Designing a minibinder for a bacterial pyrroline-5-carboxylate reductase dimerization domain-containing protein

The surface this binder covers is an exposed beta strand, flanked by helices and by loops that mix nonpolar patches with charged side chains. It belongs to a bacterial pyrroline-5-carboxylate reductase dimerization domain-containing protein, and the sequence here may be just one domain. The 63-residue minibinder lays a strand alongside the target's and rests a helix on the neighboring surface. All structures and outcomes here are computed predictions, and none has been measured in the lab.

Target sequence: SYDDATLLKDADYVFLGTKPHDFETVAKRIRPYIQDNNRFISIMAGLPIDYIKQQLEVNQPVARIMPNTNAQVGHSVTGISFSNNFGPTAKQEVIDLVNAFGSVIEVDESHLHQVTAITGSGPAFLYHVFEQYVKAGTNLGLEKRQVEESIRNLIIGTSKMIERSDLSMEQ

Starting binder: MEKLFEKENKTLYKTDDGTLYKAVKYGGFEILFIPDDDDDDDDESYILMDLFAERLVELDEQQ

A model of the two together, with the target as the first chain:
């Protein structure tokens, strides 16, 4: 509608975060109103840059980002991939935007899945490790609430020591 | 088009066909968040989109 045209006309960056199976419908809705100045940032899992461009019928720059759930606390580790037609200034602008919710690792789109596997599964894997420490403590007869508090403090302290150290985590 | 909510750098728009758009001004840029037509908040992408918009508002207010 005319309203969609007005909103897209002013937009520098357009975030696409629909469910993947809904994207075709959303693309049809906005396609007539897309402007040359629009640049797109997708958070949609599994939809490649070329597919997004095809559905929107655009040649404008598209970036894909894959944040993790630690974005809720401003500490996402976000994989990012850019279409070939991002200029260096616009690329840095997007990186700066995404740094608002954590840190960024830029990779070729062909490697985005591998980065996502590490960063997306990482929090759940660490929670599982922490659960095993809690179980070990209660198996020794310690009170569960006390063990959980101790493990939380261990995690916090250890992360701060890692930040202060130049040593590799493999040590 | 109707503004449903406006706070400093964030605006919620309702278009004439009922579509809800969220727009944020950050770092000198106009940023538009495209809505999904589903209203369920159990989608991880939808939750992250809201978090991104709110985080940008927070950071702009600090400047």
């Amino acid at each position: 509608s005319y309203d969609d045209a007005t909103l897209l006309k002013d937009a520098d960056y357009v975030f696409l975060g629909t469910k993947p199976h809904d994207f075709e419908t959303v693309a049809k809705r906005i396609r007539p109103y897309i402007q040359d100045n629009n640049r797109f940032i997708s958070i949609m899992a599994g939809l490649p840059i070329d597919y997004i461009k095809q559905q929107l019928e655009v040649n404008q720059p598209v970036a894909r980002i894959m944040p993790n759930t630690n974005a809720q606390v401003g500490h996402s580790v976000t994989g990012i991939s850019f279409s070939n037609n991002f200029g260096p200034t616009a690329k840095q602008e997007v990186i700066d935007l995404v740094n608002a919710f954590g840190s960024v690792i830029e990779v070729d789109e062909s490697h985005l899945h591998q980065v996502t596997a590490i960063t997306g599964s990482g929090p759940a894997f660490l929670y599982h490790v922490f659960e095993q420490y809690v179980k070990a403590g209660t198996n020794l007869g310690l009170e569960k609430r006390q063990v959980e508090e101790s493990i939380r403090n261990l995690i916090i302290g250890t992360s701060k020591m890692i930040e202060r150290s130049d040593l590799s985590m493999e040590q | 088009m109707e503004k449903l909510f406006e706070k400093e750098n964030k605006t919620l728009y309702k278009t004439d066909d009922g579509t809800l758009y969220k727009a944020v001004k950050y770092g000198g840029f106009e940023i538009l968040f495209i809505p999904d037509d589903d209203d369920d908040d159990d989608d991880e992408s939808y939750i992250l989109m809201d978090l991104f918009a709110e985080r940008l508002v927070e950071l702009d207010e600090q400047q």

Every substitution is in the binder. Each trial is built on and compared with the running best, which at first is the starting design.

Trial 1 makes D16K/I31N. D16 sits in a loop without a lasting target contact, while I31, on the pairing strand, lies against target F15 and L97. The variant is expected to be a far weaker binder and is dropped. It cannot be placed reliably on the target, possibly because a polar amide suits that nonpolar patch poorly.

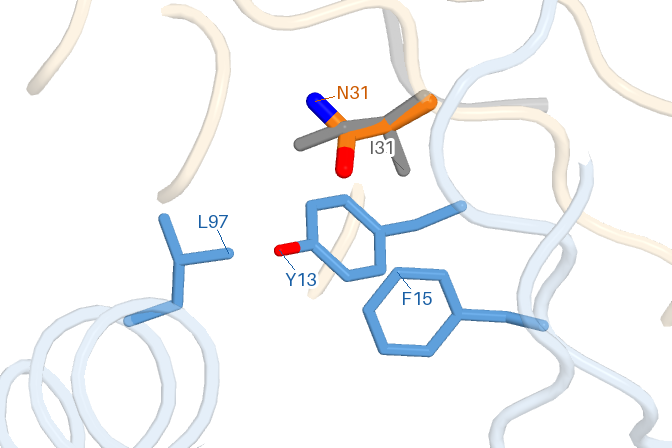
I31N is shown near target Y13, F15 and L97, with the old side chain gray, the new one orange and target residues blue. Only one of the repeated predictions is pictured each time, with dashes for its possible hydrogen bonds; the text follows the consensus of the predictions, so the two can differ.

Trial 2 makes T19I/I31V/F52L. T19 grazes target R29, I31 touches target F15 and L97, and the helix residue F52 meets target F15, I65, P67 and F101. This design is expected to be a stronger binder and becomes the running best. I19 still only grazes R29, V31 keeps F15, and L52 keeps P67 and F101. Binder Y26 and L51 gain target A100 and T69, respectively, so the smaller side chains may let their neighbors settle closer.

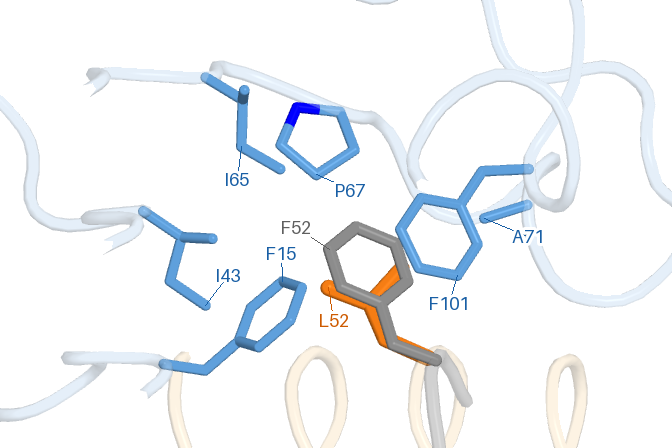
F52L is shown among target F15, I65, P67 and F101.

Trial 3 tries I34L/L51K. On the pairing strand, I34 touches target V14 and L16, and on the helix, L51 touches target T69 and Q72. A weaker binder is expected, so neither is kept. L34 trades L16 for target I30 and adds a backbone hydrogen bond to target G17, while K51 loses T69. Poorer side-chain fit may outweigh the added bond.

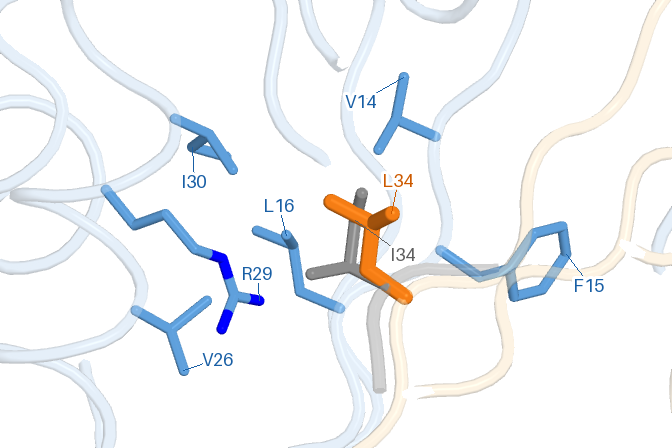
I34L is shown beside target V14, L16 and I30.

Trial 4 combines I34N/D38Q/L51Y. I34 and L51 have the contacts just described, and the loop residue D38 forms a salt bridge with target K19 while lying near the like-charged target D22. The result is expected to be a much weaker binder and is discarded. No dependable binding arrangement emerges. Putting asparagine against nonpolar V14 and L16 is a plausible cause, though the other substitutions may contribute.

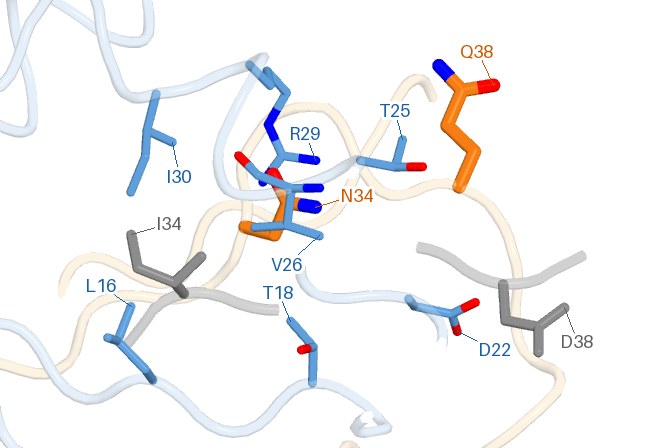
I34N/D38Q is shown near target L16, T18 and D22, with the variant laid onto the earlier design's pose.

Trial 5 alters the helix with S45A/M49R/L52Q. S45 brushes target G17, T18 and I43, M49 nestles against target F15, L16, G17 and I43, and L52 covers target P67 and F101. This variant is expected to be a far weaker binder, and the running best stands. A45 only skims I43, R49 exchanges the methionine's packing for a hydrogen bond to the G17 backbone, and Q52 loses P67. Charged and polar groups probably cannot replace this helix's oily face.

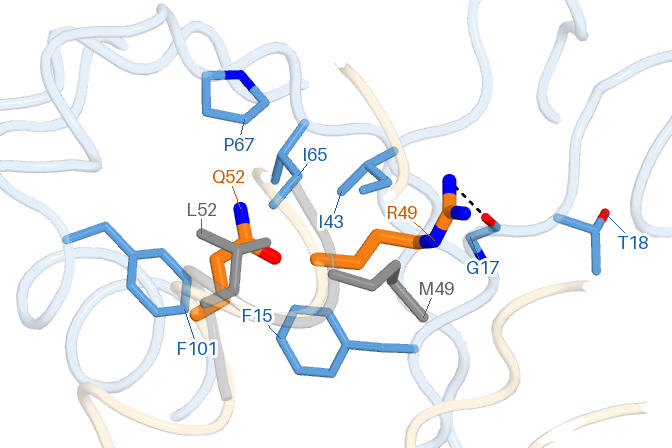
M49R/L52Q is shown with target F15, G17, I43, P67 and F101.

Trial 6 makes E30N/S45N. E30 touches target D10 and pairs through its backbone with target D12 and Y13, while S45 has only its glancing contacts. The design is expected to be a stronger binder, and both substitutions carry forward. N30 hydrogen-bonds to the D10 backbone, and N45 bonds to the backbone of target T18 and rests on target I43. The salt bridge to target K19 passes from binder D38 to D40. The new bonds may help, as may removing a negative charge beside target aspartates.

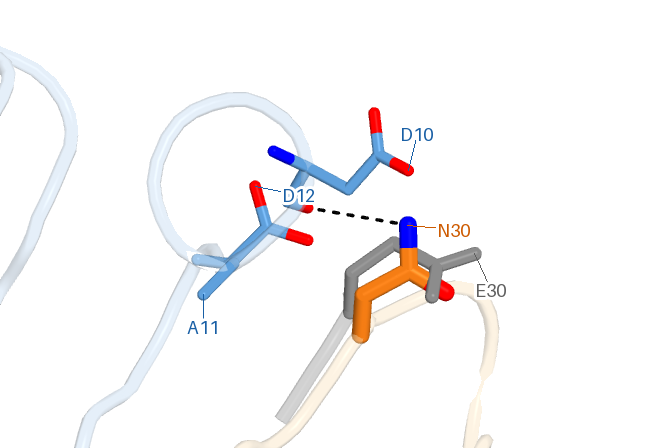
E30N is shown next to target D10, A11 and D12.

Trial 7 tries Y13R/L48M. Binder Y13 leans on target Y2 and L7, and the helix residue L48 on target I43 and P67. Predicted binding is about the same, so the running best stays. R13 retains only a faint contact with Y2, while M48 adds target N68 and T69. Losses in one place may offset gains in the other.

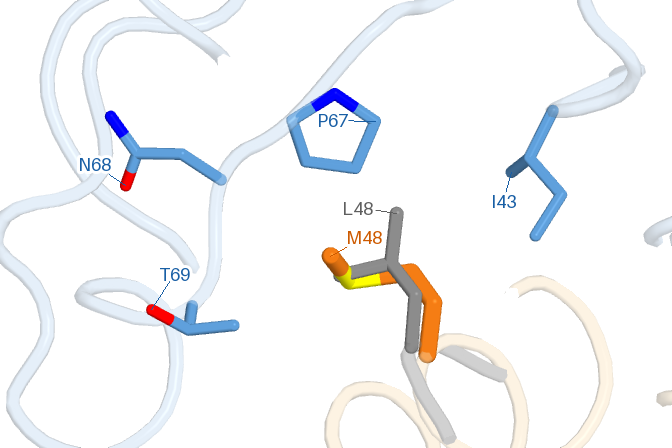
L48M is shown with target I43, P67, N68 and T69.

Trial 8 makes F29W/M49W. F29 lies on target D12 and Y13, and M49 fills the space by target F15, L16, G17 and I43. A far weaker binder is expected, and the pair is dropped. W29 adds target E93, but W49 holds only G17, and binder I34 and N45 lose packing too. The rigid tryptophan ring probably cannot fit where flexible methionine does.

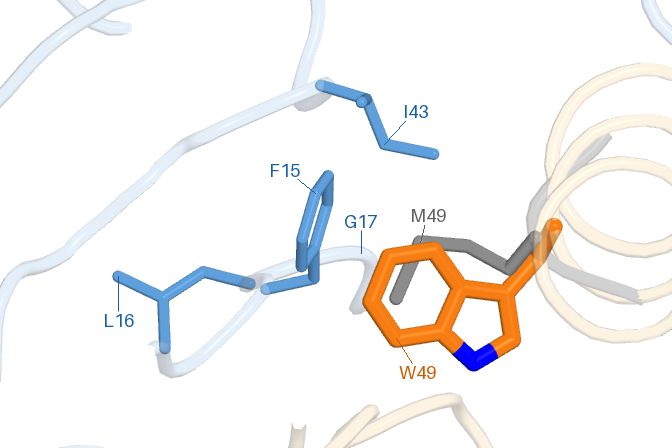
M49W is shown against target F15, L16, G17 and I43.

Trial 9 makes L32A/R55M. L32 reaches from the pairing strand to target L7, L8 and A11, while R55, on the helix, bonds to the backbone of target A100 and touches target F101. The variant is expected to be a much weaker binder and is set aside. A32 keeps the strand pairing but loses L8 and A11, and M55 loses the hydrogen bond. Either loss could account for the result.

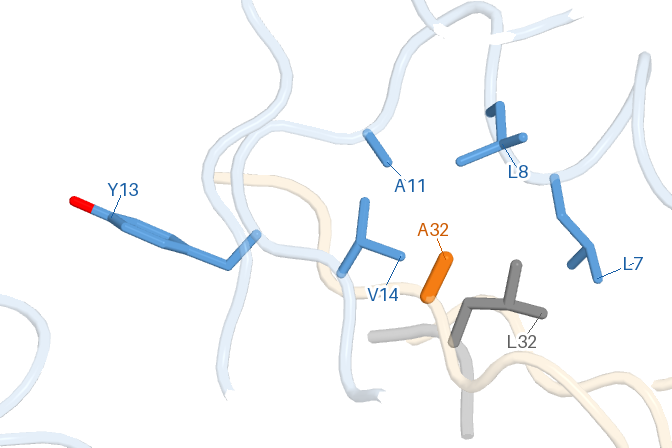
L32A is shown near target L7, L8 and A11.

Trial 10 changes the loops with D17L/D43N. D17 forms a salt bridge with target R29, and D43 lies against target K19. This design is expected to be a far weaker binder and is not kept. The binder shifts, with L17 meeting target L7, R29 and I30, binder M1 and Y13 leaving L7, and N43 finding no stable partner. Both acids may matter because they complement the target's positive charges.

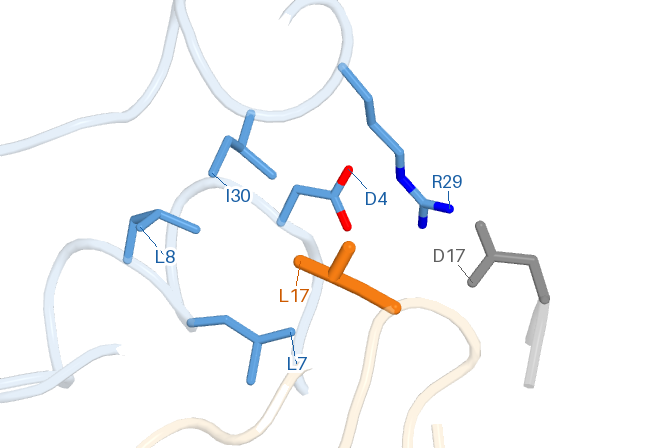
D17L is shown near target L7, R29 and I30, with the old binder laid onto the new pose.

Trial 11 tries Y21W/L32V. Y21 hydrogen-bonds to target D4 and also touches target L7 and I30, while L32 contacts target L7, L8 and A11. The prediction is a weaker binder, leaving the running best in place. W21 gains L8 but gives up the hydrogen bond, and the V32 side chain reaches only A11. As with alanine, a shorter residue at binder position 32 may leave this patch underfilled.

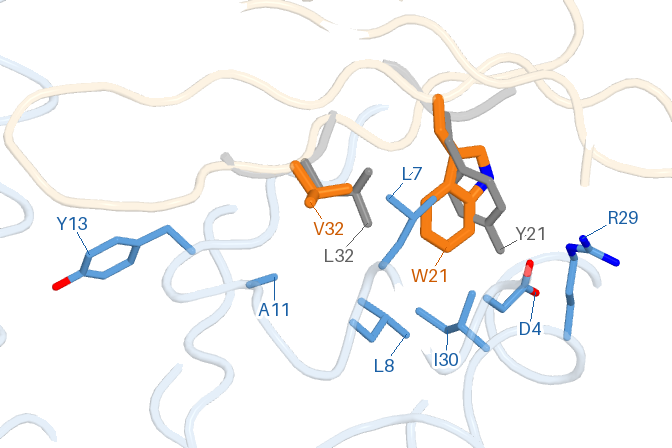
Y21W/L32V is shown with target D4, L7, L8, A11 and I30.

Trial 12 makes V31A/P35L on the pairing strand. V31 sits against target Y13 and F15, and P35 skims target G17 and T18. The variant is expected to be a weaker binder and is dropped. A31 loses target Y13, and L35 makes no firmer contact than proline. Alanine may be too small for this site, although replacing proline could also alter the strand.

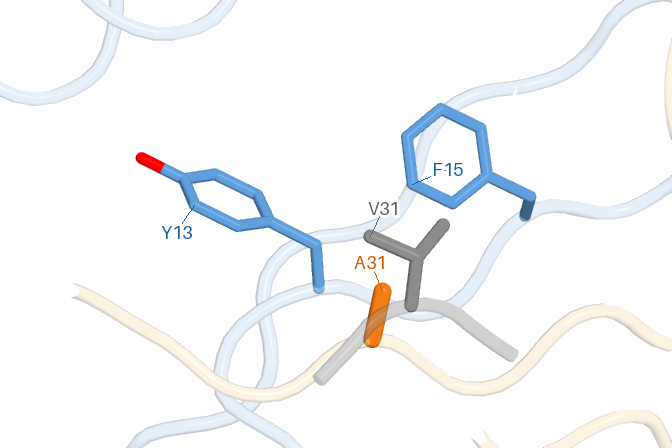
V31A is shown beside target Y13 and F15.

Trial 13 makes P35Y/D36T. P35 has only those light contacts, while D36 touches target T18, K19 and the like-charged D22 and bonds to the K19 backbone. This design is expected to be a stronger binder and takes over as the running best. Y35 rests on target G17, T36 keeps the K19 bond and adds one to D22, and binder Y21 gains a hydrogen bond to target R29. Covering the glycine with a ring and easing charge repulsion are both plausible reasons.

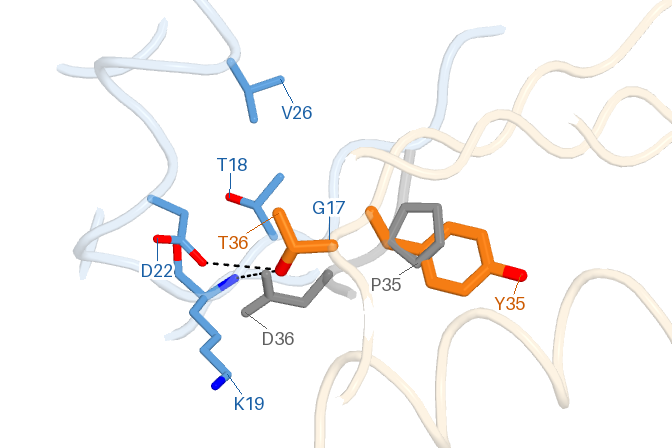
P35Y/D36T is shown with target G17, T18, K19 and D22.

Trial 14 combines F33Y/D40L/R55M. F33 touches target F15, D40 forms the salt bridge to target K19, and R55 engages target A100 and F101. A much weaker binder is expected, so none is kept. Y33 still meets F15, but L40 loses hold of the target, and M55 gains target A71 while losing the A100 hydrogen bond. Both variants with R55M fare badly, which suggests the arginine matters, though it never changes alone.

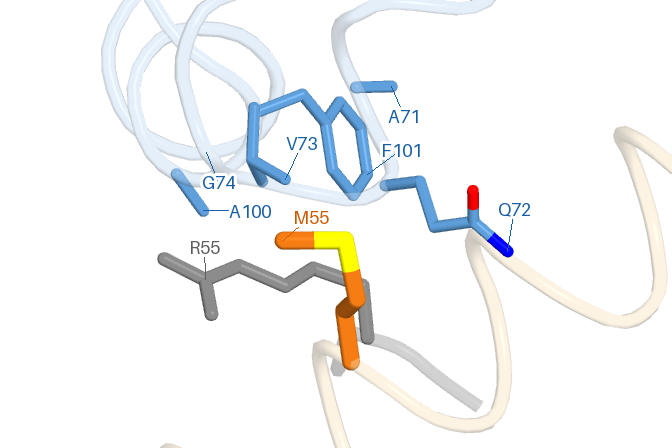
R55M is shown near target A71, A100 and F101.

Trial 15 tries Y21F/L52F. Y21 hydrogen-bonds to target D4 and R29 and lies on target L7 and I30, while L52 touches target P67 and F101. The variant is expected to be a comparable binder and is not adopted. F21 keeps L7 and I30 without the hydrogen bonds, and F52 has the same partners as leucine. Unless the effects cancel, neither the hydroxyl nor the smaller side chain seems essential.

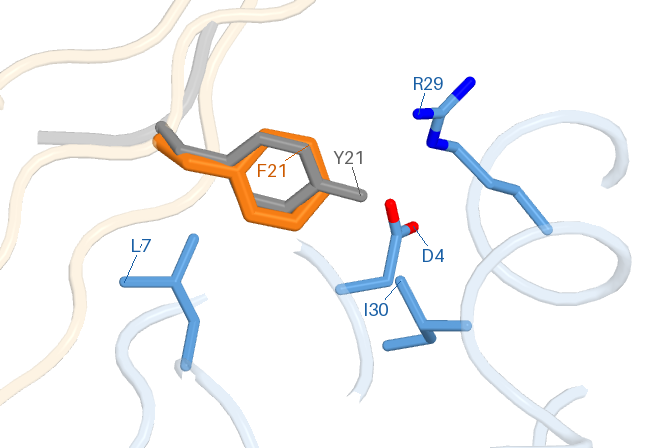
Y21F is shown among target D4, L7, R29 and I30.

Trial 16 makes N30S/L51A. N30 bonds to the backbone of target D10 and pairs with target D12 and Y13, while L51 touches target T69 and Q72. Expected binding is essentially unchanged, as is the running best. S30 keeps the pairing without the D10 bond, and A51 keeps only Q72, so the lost contacts appear dispensable.

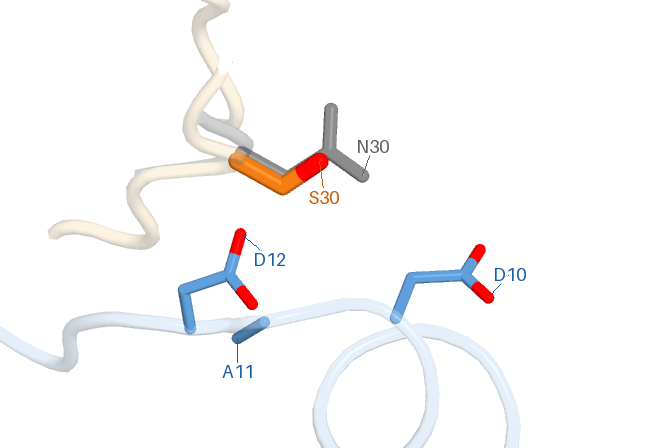
N30S is shown beside target D10, A11 and D12.

Trial 17 makes I19T/N30T. I19 now rests on target V26, and N30 bonds with target D10, D12 and Y13. The result is expected to be neither a stronger nor a weaker binder, and it is not carried forward. T19 only grazes V26, while T30 touches target D10 and A11 and preserves the pairing. At binder position 30, the backbone probably matters more than the choice of small polar side chain.

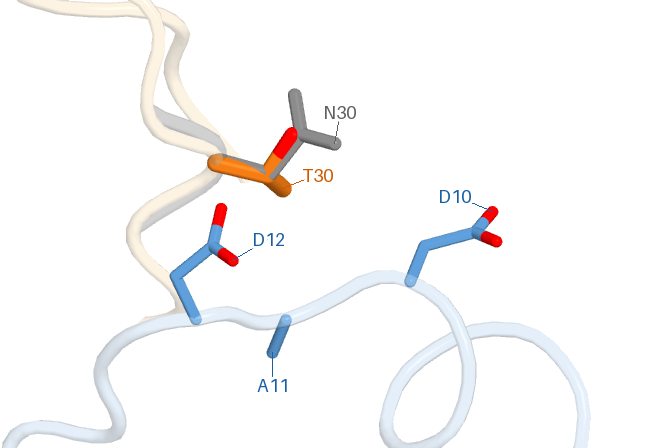
N30T is shown with target D10, A11 and D12.

Trial 18 tries F29L/T36D. F29 lies on target D12 and Y13, and T36 touches target T18 and hydrogen-bonds to target K19 and D22. A binder of similar strength is expected, and the running best holds. L29 keeps the same partners, and D36 keeps the K19 backbone bond while returning a negative charge beside D22. This hints that the earlier gain owes more to Y35 than to charge relief, though no variant isolates it.

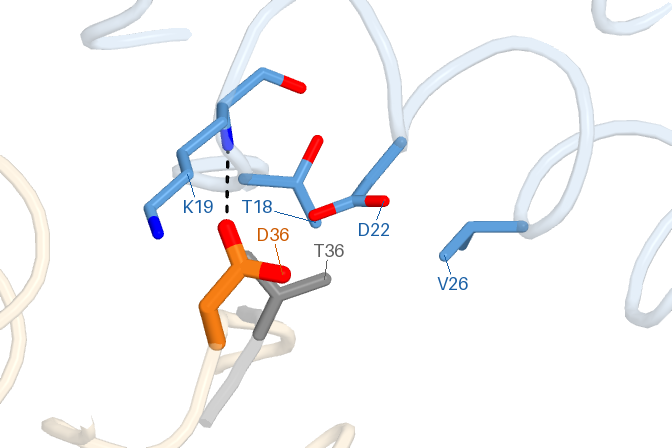
T36D is shown near target T18, K19, D22 and V26.

The overall best is the design from trial 13, carrying T19I/E30N/I31V/P35Y/D36T/S45N/F52L. It is expected to be a far stronger binder than the start, and its interface is predicted with confidence.

Final binder: MEKLFEKENKTLYKTDDGILYKAVKYGGFNVLFIYTDDDDDDDENYILMDLLAERLVELDEQQ

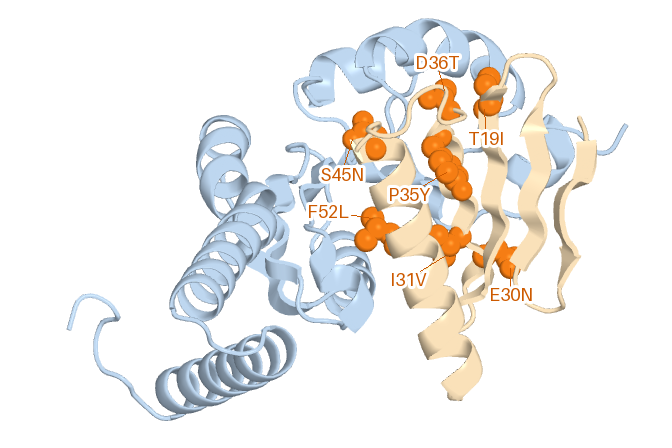
The whole final complex is shown with the target pale blue, the binder pale orange and side chains that differ from the start as orange spheres.

Because the substitutions come in groups, lessons about single positions are inferences. The predictions favor a binder strand whose positions 30, 32 and 34 pair with the backbone of target D12, Y13, F15 and G17. Along it they favor a small polar residue at 30, valine at 31 and phenylalanine at 33 against target F15, leucine at 32 reaching target L7 and L8, and isoleucine at 34 against target V14 and L16. Tyrosine at 35 covers target G17, and either threonine or aspartate serves at 36.

On the binder helix, the predictions favor asparagine at 45, flexible methionine at 49, nonpolar residues at 48 and 52 over target I43, P67 and F101, and arginine at 55 to reach the target A100 backbone. They also favor keeping acidic loop residues near target K19 and R29, while binder positions 19, 29 and 51 allow some variation. They disfavor polar or charged side chains at binder positions 31, 34, 49 and 52, a bulky ring at 49, alanine at 31, and anything shorter than leucine at 32.